A glutamate on one of the target's helices sat at the centre of the site, with side chains from both contacting helices of the binder gathered around it. The target was an SprT-like domain-containing protein from Haladaptatus, possibly a single domain of it, and the binder was a 65-residue miniprotein.

Target sequence: MSRQTTLSDSAQRTLSECAETTERDDTPTTKRGLLDRAQQHAVDVATEYFPDLPFEAIEWEVSHRRQRSAGATKYDPATGEITISLAWDAFEQHGWEQFSSTVRHELIHAWQYHEFGEADHGRTFKRWTDALDTTQHCERFTSPNWWVICEECSGKIARYRRSKVVKQPESYSCGDCGGSLRVEEATE

Starting binder: QKFLDKPLSKPVRFALHQISSAIKYAKKNSKRAEKAIEIAIYVYGKMSEKDRKIFLEEVKENFLQ

In silico complex, binder last:
């Protein structure tokens, strides 16, 4: 009797602690965090809208390569393998709320590949855009060539050309706080 | 005859498909099977109490004996 009561109390306390400590960071700070947040978001969406999609078969990755879109869905017709690739730099620029629309966009393509072996932005895509709060136009994203960074507030601005502020950051100051500026070449 | 006798809610159906995949791939692709189990557990945790009971009953009937 006492052993079972003790285990029950311990199990209840553990479950309560897990519920209280399952707080999730709304804004991921790592690539692994982004992958985890995106997959959970996609599971929530797929549960409602694509319950027959073999979600566990979808591969997920984060890309640092220069690319023109915030995400892409890849399909190998020989194996049926579907991969969703997410651009880290696009997430950094747009934040989670805006970037989550890209996740939903790519999930529709995963569904199209699963159902039809092909994907596009035609009728089978557009039937989902209102329900999933996304668009047929994947967000365009061009990786910057330089970052101009405030040394005081850590704010940063993307630059795509080697402008005056990139060439001579010491001649300028942060528009938000007046701090000194430095320039980094953007990494992959 | 999987899931034929009852209309199932979308979360229950989704989680049952994940369990089915876990069984199918248990020896062929253990990573895929493990992922399917993790997904099923996640979705189960978000189900209503009614759906949880239905889910567990369906698992017993279709996959355990």

That glutamate, Glu56, belonged to an acidic surface that included Asp44, Glu48, Asp52 and Glu59, with nonpolar Val43, Ala46, Pro51 and Phe55 between them. Every structure and every effect on binding described here was computed, and none was measured. Each design added one mutation to the baseline, the best binder up to that point.

## Design 1: I23V

Introducing I23V into the binder kept its predicted affinity about the same. Position 23 lay on the binder's first helix, and neither isoleucine nor the smaller valine made a steady contact with the target. Elsewhere, binder His17 lost its hydrogen bond to target Asp52, at no apparent cost. The baseline kept Ile23.

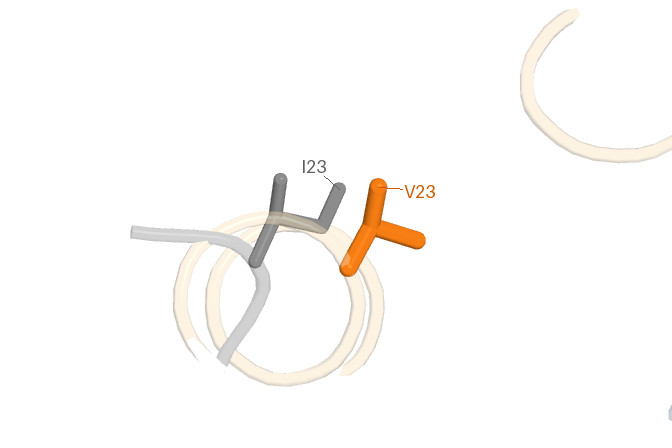
I23V, with the old side chain gray and the new one orange; target residues, blue in close-ups, are too distant to appear here. Here and below, any dashes link polar atoms that lie close in one sampled model; the text goes by what most predictions agree on, which may be fewer bonds.

## Design 2: K46E

The binder with K46E was predicted to bind far less avidly than the baseline. Lys46, on its second helix, had formed a salt bridge with target Asp44, whereas the glutamate variant could not be placed on the target with confidence. Reversing the charge probably turned an attraction into a repulsion between carboxylates. The mutation was dropped.

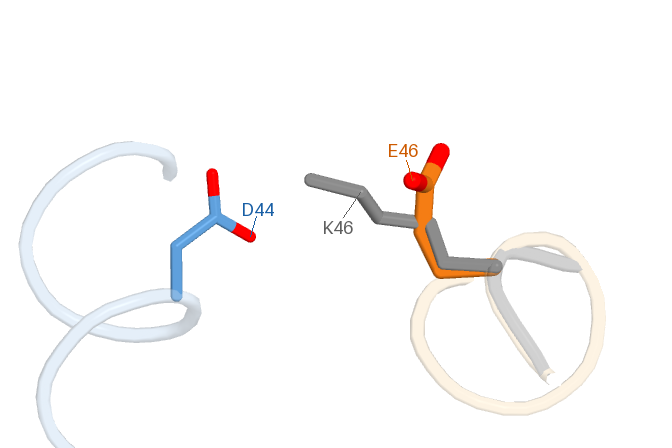
K46E laid onto the baseline pose, beside target Asp44.

## Design 3: A36D

A36D came out of the prediction as probably a much worse binder. Ala36, on the second helix, had rested against target Glu56, which the aspartate only grazed. Binder Ser21 lost its hydrogen bond to Glu56, Arg32 traded its salt bridge there for a backbone hydrogen bond, and His17 let go of target Asp52. New packing by binder Leu4 and Phe14 did not compensate. A larger, negative side chain likely disturbed the glutamate's surroundings, and Ala36 stayed.

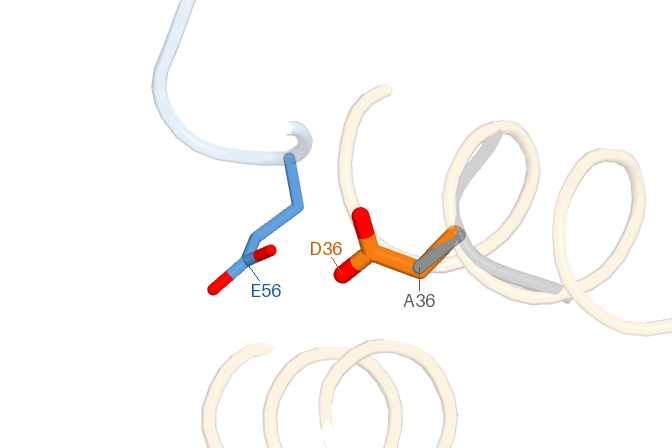
A36D near target Glu56, with the old binder laid onto the new pose.

## Design 4: H17S

Introducing H17S left the computed affinity essentially unchanged. His17, on the first helix, had hydrogen-bonded to Asp52 in a target loop; the shorter serine lost that bond and just brushed target Pro51. As in design 1, the bond seemed dispensable, perhaps because water could satisfy the same polar groups. The baseline retained His17.

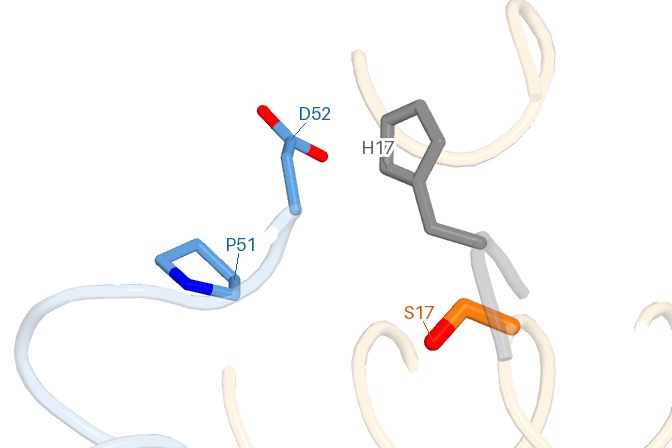
H17S with target Pro51 and Asp52.

## Design 5: R32G

With R32G, the binder was expected to hold the target much less tightly than the baseline. Arg32, on the second helix, had lain against target Glu56 and Ala57 and formed a salt bridge with Glu56. Glycine made no lasting contact. Losing both the charge and the packing surface was the likely cause, and glycine may also have loosened the helix. Arg32 was kept.

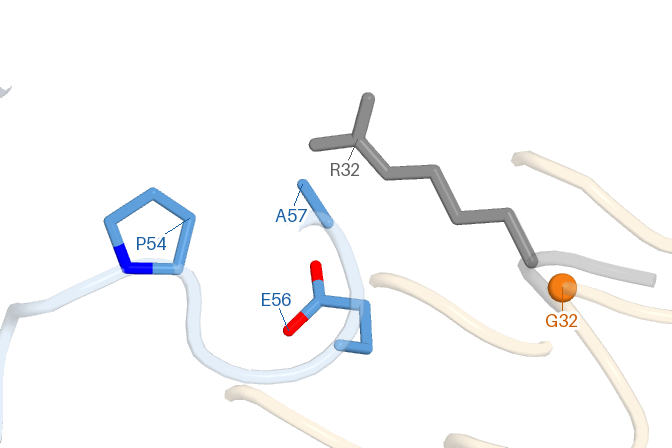
R32G with target Pro54, Glu56 and Ala57.

## Design 6: A36T

A36T was modelled as probably a far weaker binder. Like aspartate, threonine gave up the alanine's close fit against target Glu56. Binder His17 switched from target Asp52 to Glu56, Arg32 gained a salt bridge to Glu59, and Phe14 reached Val43, while Lys10 and Pro11 lost their packing on target Glu48 and Thr47. Since threonine is uncharged, the two substitutions together suggested that position 36 had little room for anything beyond a methyl group. The baseline was unchanged.

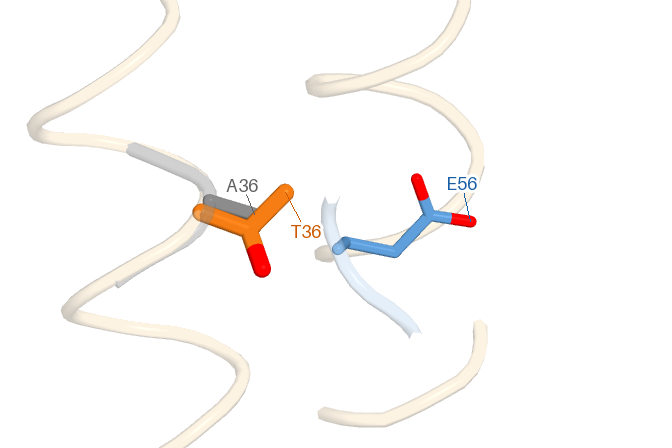
A36T near target Glu56, with the old binder laid onto the new pose.

## Design 7: R32E

Introducing R32E sharply lowered the predicted affinity. The arginine's salt bridge and packing around target Glu56 gave way to a complex with no reliable pose. A carboxylate here would have faced Glu56, with target Glu59 nearby, so repulsion plausibly added to the loss of the arginine. The mutation was not carried forward.

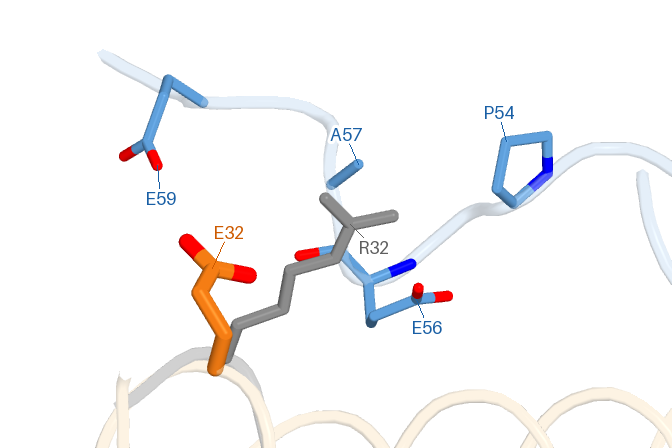
R32E laid onto the baseline pose, with target Pro54, Glu56, Ala57 and Glu59.

## Design 8: Y42F

The binder with Y42F was predicted to bind about as avidly as the baseline. Tyr42, on the second helix, had packed against Gln40, Val43 and Asp44 of a target helix and hydrogen-bonded to Asp44. Phenylalanine, lacking the hydroxyl, stayed on Gln40 and Val43 but lost Asp44, and binder His17 again released target Asp52. The ring appeared sufficient without its hydroxyl. Tyr42 remained in the baseline.

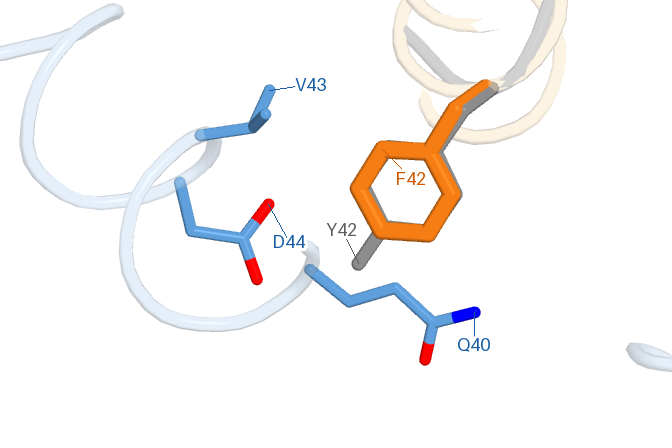
Y42F with target Gln40, Val43 and Asp44, the old binder laid onto the new pose.

## Design 9: K46R

K46R registered in the prediction as probably a neutral change. Arginine formed a salt bridge with target Asp44, just as lysine had. Together with K46E, this suggested that the position favored a positive charge and cared little which group supplied it. Lys46 was retained.

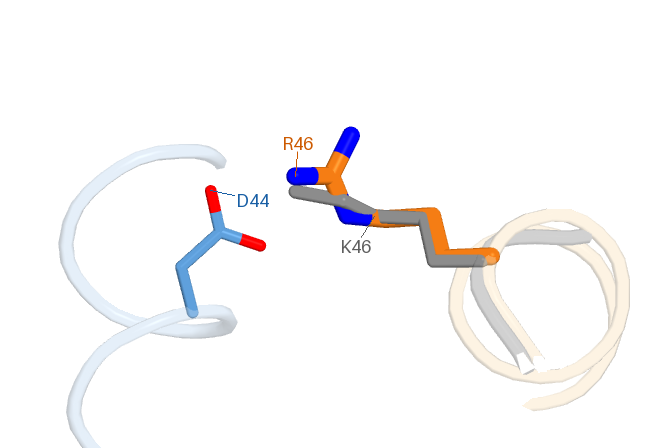
K46R with target Asp44.

## Design 10: F14K

Introducing F14K greatly reduced the modelled affinity. Phe14, on the first helix, had nestled among target Ala46, Thr47, Pro51 and Phe55, and with lysine the binder found no dependable position. Although the site was acidic overall, this patch was largely nonpolar. A flexible, charged side chain probably could neither fill it like a ring nor be buried there cheaply. The baseline kept Phe14.

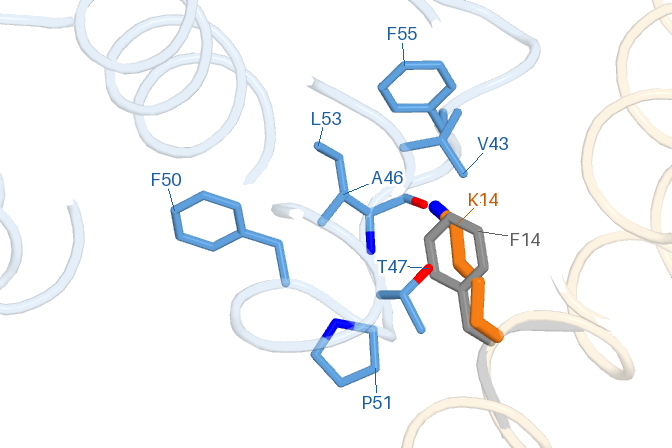
F14K laid onto the baseline pose, with target residues including Ala46, Thr47, Pro51 and Phe55.

## Design 11: R32K

The binder with R32K was expected to bind far less avidly than the baseline. Lysine preserved the charge but paired with target Glu59, abandoning the arginine's contacts with Glu56 and Ala57, and the binder shifted on the target. Charge alone was therefore not enough here. The reach and flat guanidinium group of arginine, able to pack and donate hydrogen bonds at once, likely explained why glycine, glutamate and lysine all fell short. Arg32 stayed.

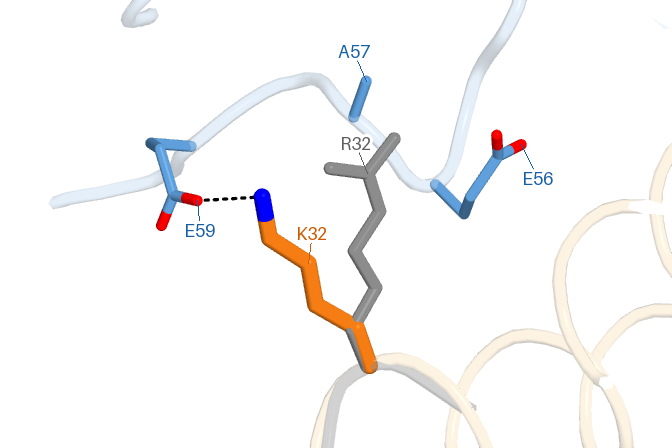
R32K with target Glu56, Ala57 and Glu59, the old binder laid onto the new pose.

## Design 12: I39E

I39E was computed to be, in all likelihood, a much worse binder. Ile39, on the second helix, had packed against target Val43, Phe55 and Glu56; the glutamate variant yielded no trustworthy pose. The mutation presumably removed hydrophobic packing while setting a negative charge beside Glu56. It was discarded.

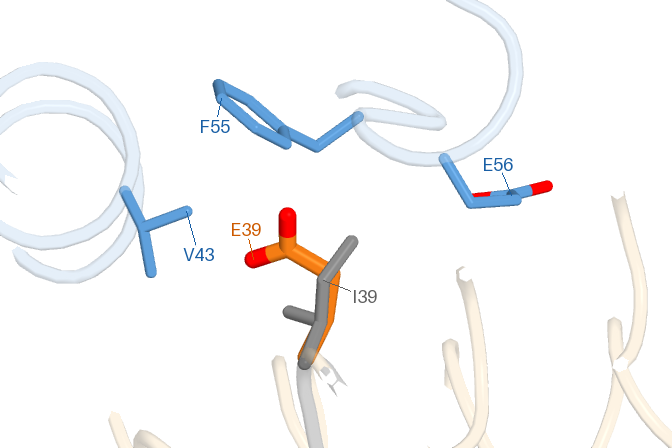
I39E laid onto the baseline pose, with target Val43, Phe55 and Glu56.

## Design 13: I39R

Introducing I39R lowered the predicted affinity, though less severely than I39E. Arginine still lay against target Val43 and Phe55 but lost Glu56, and the pose moved. Binder Arg32 swapped its salt bridge from Glu56 to Glu59, Gln18 lost its hydrogen bond to Glu56, and Pro11 left target Thr47, although Phe14 gained Val43. With either charge disfavored, the position seemed to suit a compact hydrophobic residue. Ile39 was kept.

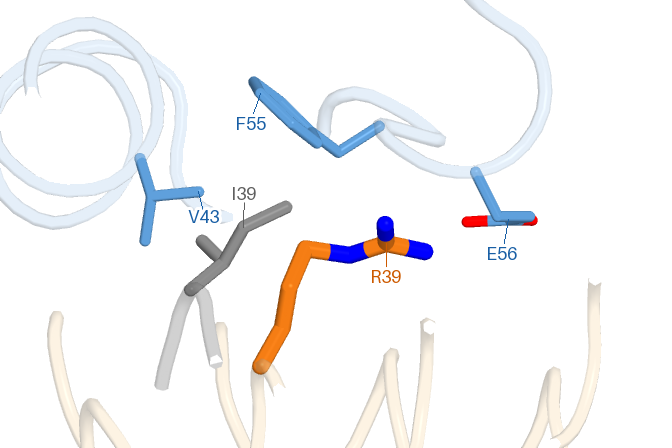
I39R with target Val43, Phe55 and Glu56.

## Design 14: K10H

The binder with K10H was predicted to bind more avidly than the baseline. Lys10, on the first helix, had packed on target Glu48, hydrogen-bonded to its backbone and formed a salt bridge with its side chain. Histidine gave up the salt bridge, kept the other interactions and also rested on target Pro51. Binder His17 gained packing against target Asp52 as well. A ring against proline may have been worth more than an ion pair competing with water. K10H entered the baseline.

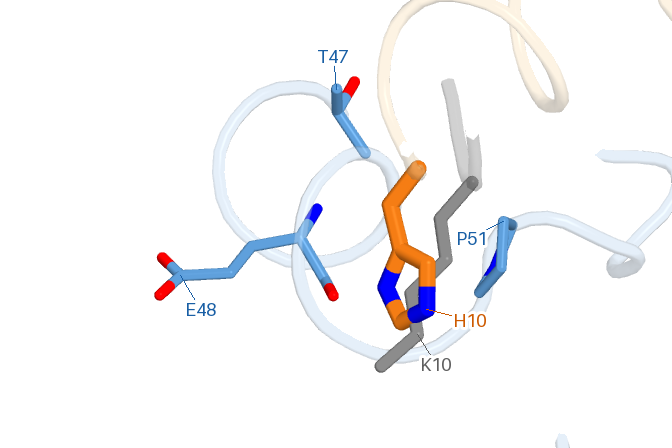
K10H with target Thr47, Glu48 and Pro51.

## Design 15: K35R

K35R, added to the His10 baseline, emerged from the prediction as probably a better binder. Lys35, on the second helix, had packed against target Glu56 and hydrogen-bonded to the backbone of Ile58. Arginine instead bonded to the backbone of Glu56 and formed a salt bridge with Glu59 on a target strand. Binder Arg13 also came to rest on target Asp52. The guanidinium's several donors likely let it span a backbone carbonyl and a carboxylate together. The baseline now carried K10H+K35R.

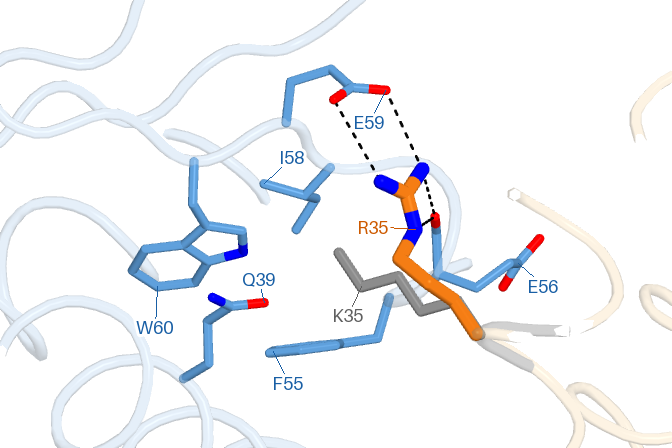
K35R with target residues including Glu56, Ile58 and Glu59.

## Design 16: Q18M

Introducing Q18M kept the modelled affinity near that of the new baseline. Gln18, on the first helix, had hydrogen-bonded to target Glu56, and methionine packed against that residue instead. The added packing may have offset the lost bond, or the bond may have contributed little. Gln18 was retained.

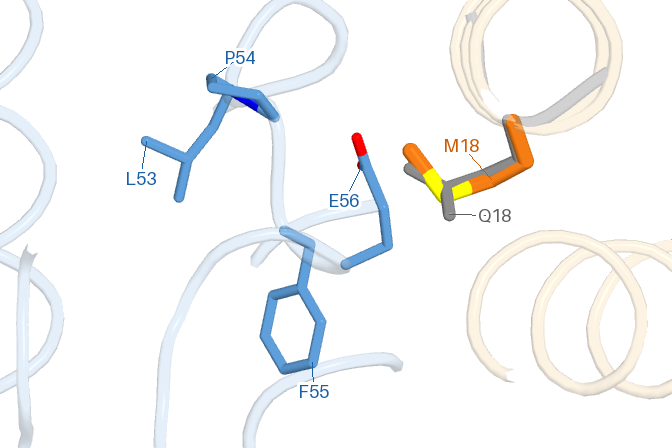
Q18M with target Leu53, Pro54, Phe55 and Glu56.

## Design 17: S21T

With S21T, the binder was expected to bind far less avidly than the baseline. Ser21, on the first helix, had both touched and hydrogen-bonded to target Glu56. Threonine still touched it but lost the bond, despite having a hydroxyl of its own. Binder Arg13 also lost its packing on target Asp52, and Arg32 came off Ala57. The extra methyl group probably crowded the space and turned the hydroxyl away. Ser21 stayed.

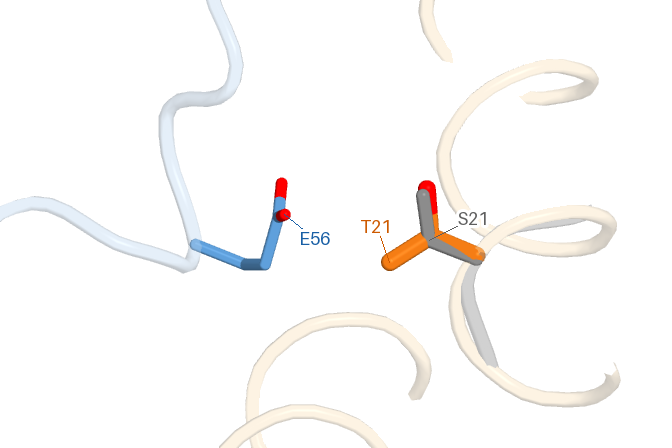
S21T with target Glu56, the old binder laid onto the new pose.

## What the target favored

The best design overall carried K10H+K35R. It was predicted to bind far better than the starting binder, with a confidently modelled interface.

Final binder: QKFLDKPLSHPVRFALHQISSAIKYAKKNSKRAERAIEIAIYVYGKMSEKDRKIFLEEVKENFLQ

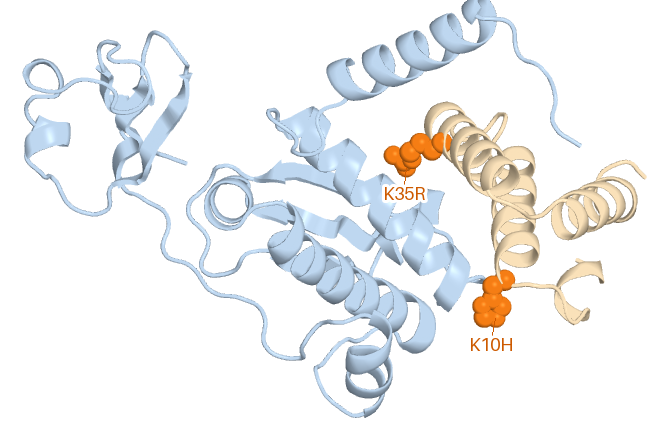
The final complex, with the target pale blue, the binder pale orange and the mutated side chains His10 and Arg35 as orange spheres.

The predictions favored a close fit around target Glu56: arginine at binder position 32 for packing and a salt bridge, serine at 21 for a hydrogen bond, and a small alanine at 36. Beside them, binder Phe14 and Ile39 supplied the hydrophobic contact, meeting on target Phe55.

Toward the edges, the predictions preferred histidine at binder position 10, against target Glu48 and Pro51, and arginine at 35, reaching target Glu59. Lysine or arginine at 46 suited target Asp44, and either tyrosine or phenylalanine at 42 covered target Gln40 and Val43. Binder positions 17, 18 and 23 tolerated the one substitution tried at each.

The predictions disfavored acidic residues facing the target's carboxylates, charges at binder positions 14 and 39, and added bulk at 21 and 36. Near Glu56, even serine to threonine at 21 or arginine to lysine at 32 carried a large predicted cost, so a binder appeared to need the matching shape there as well as the matching charge.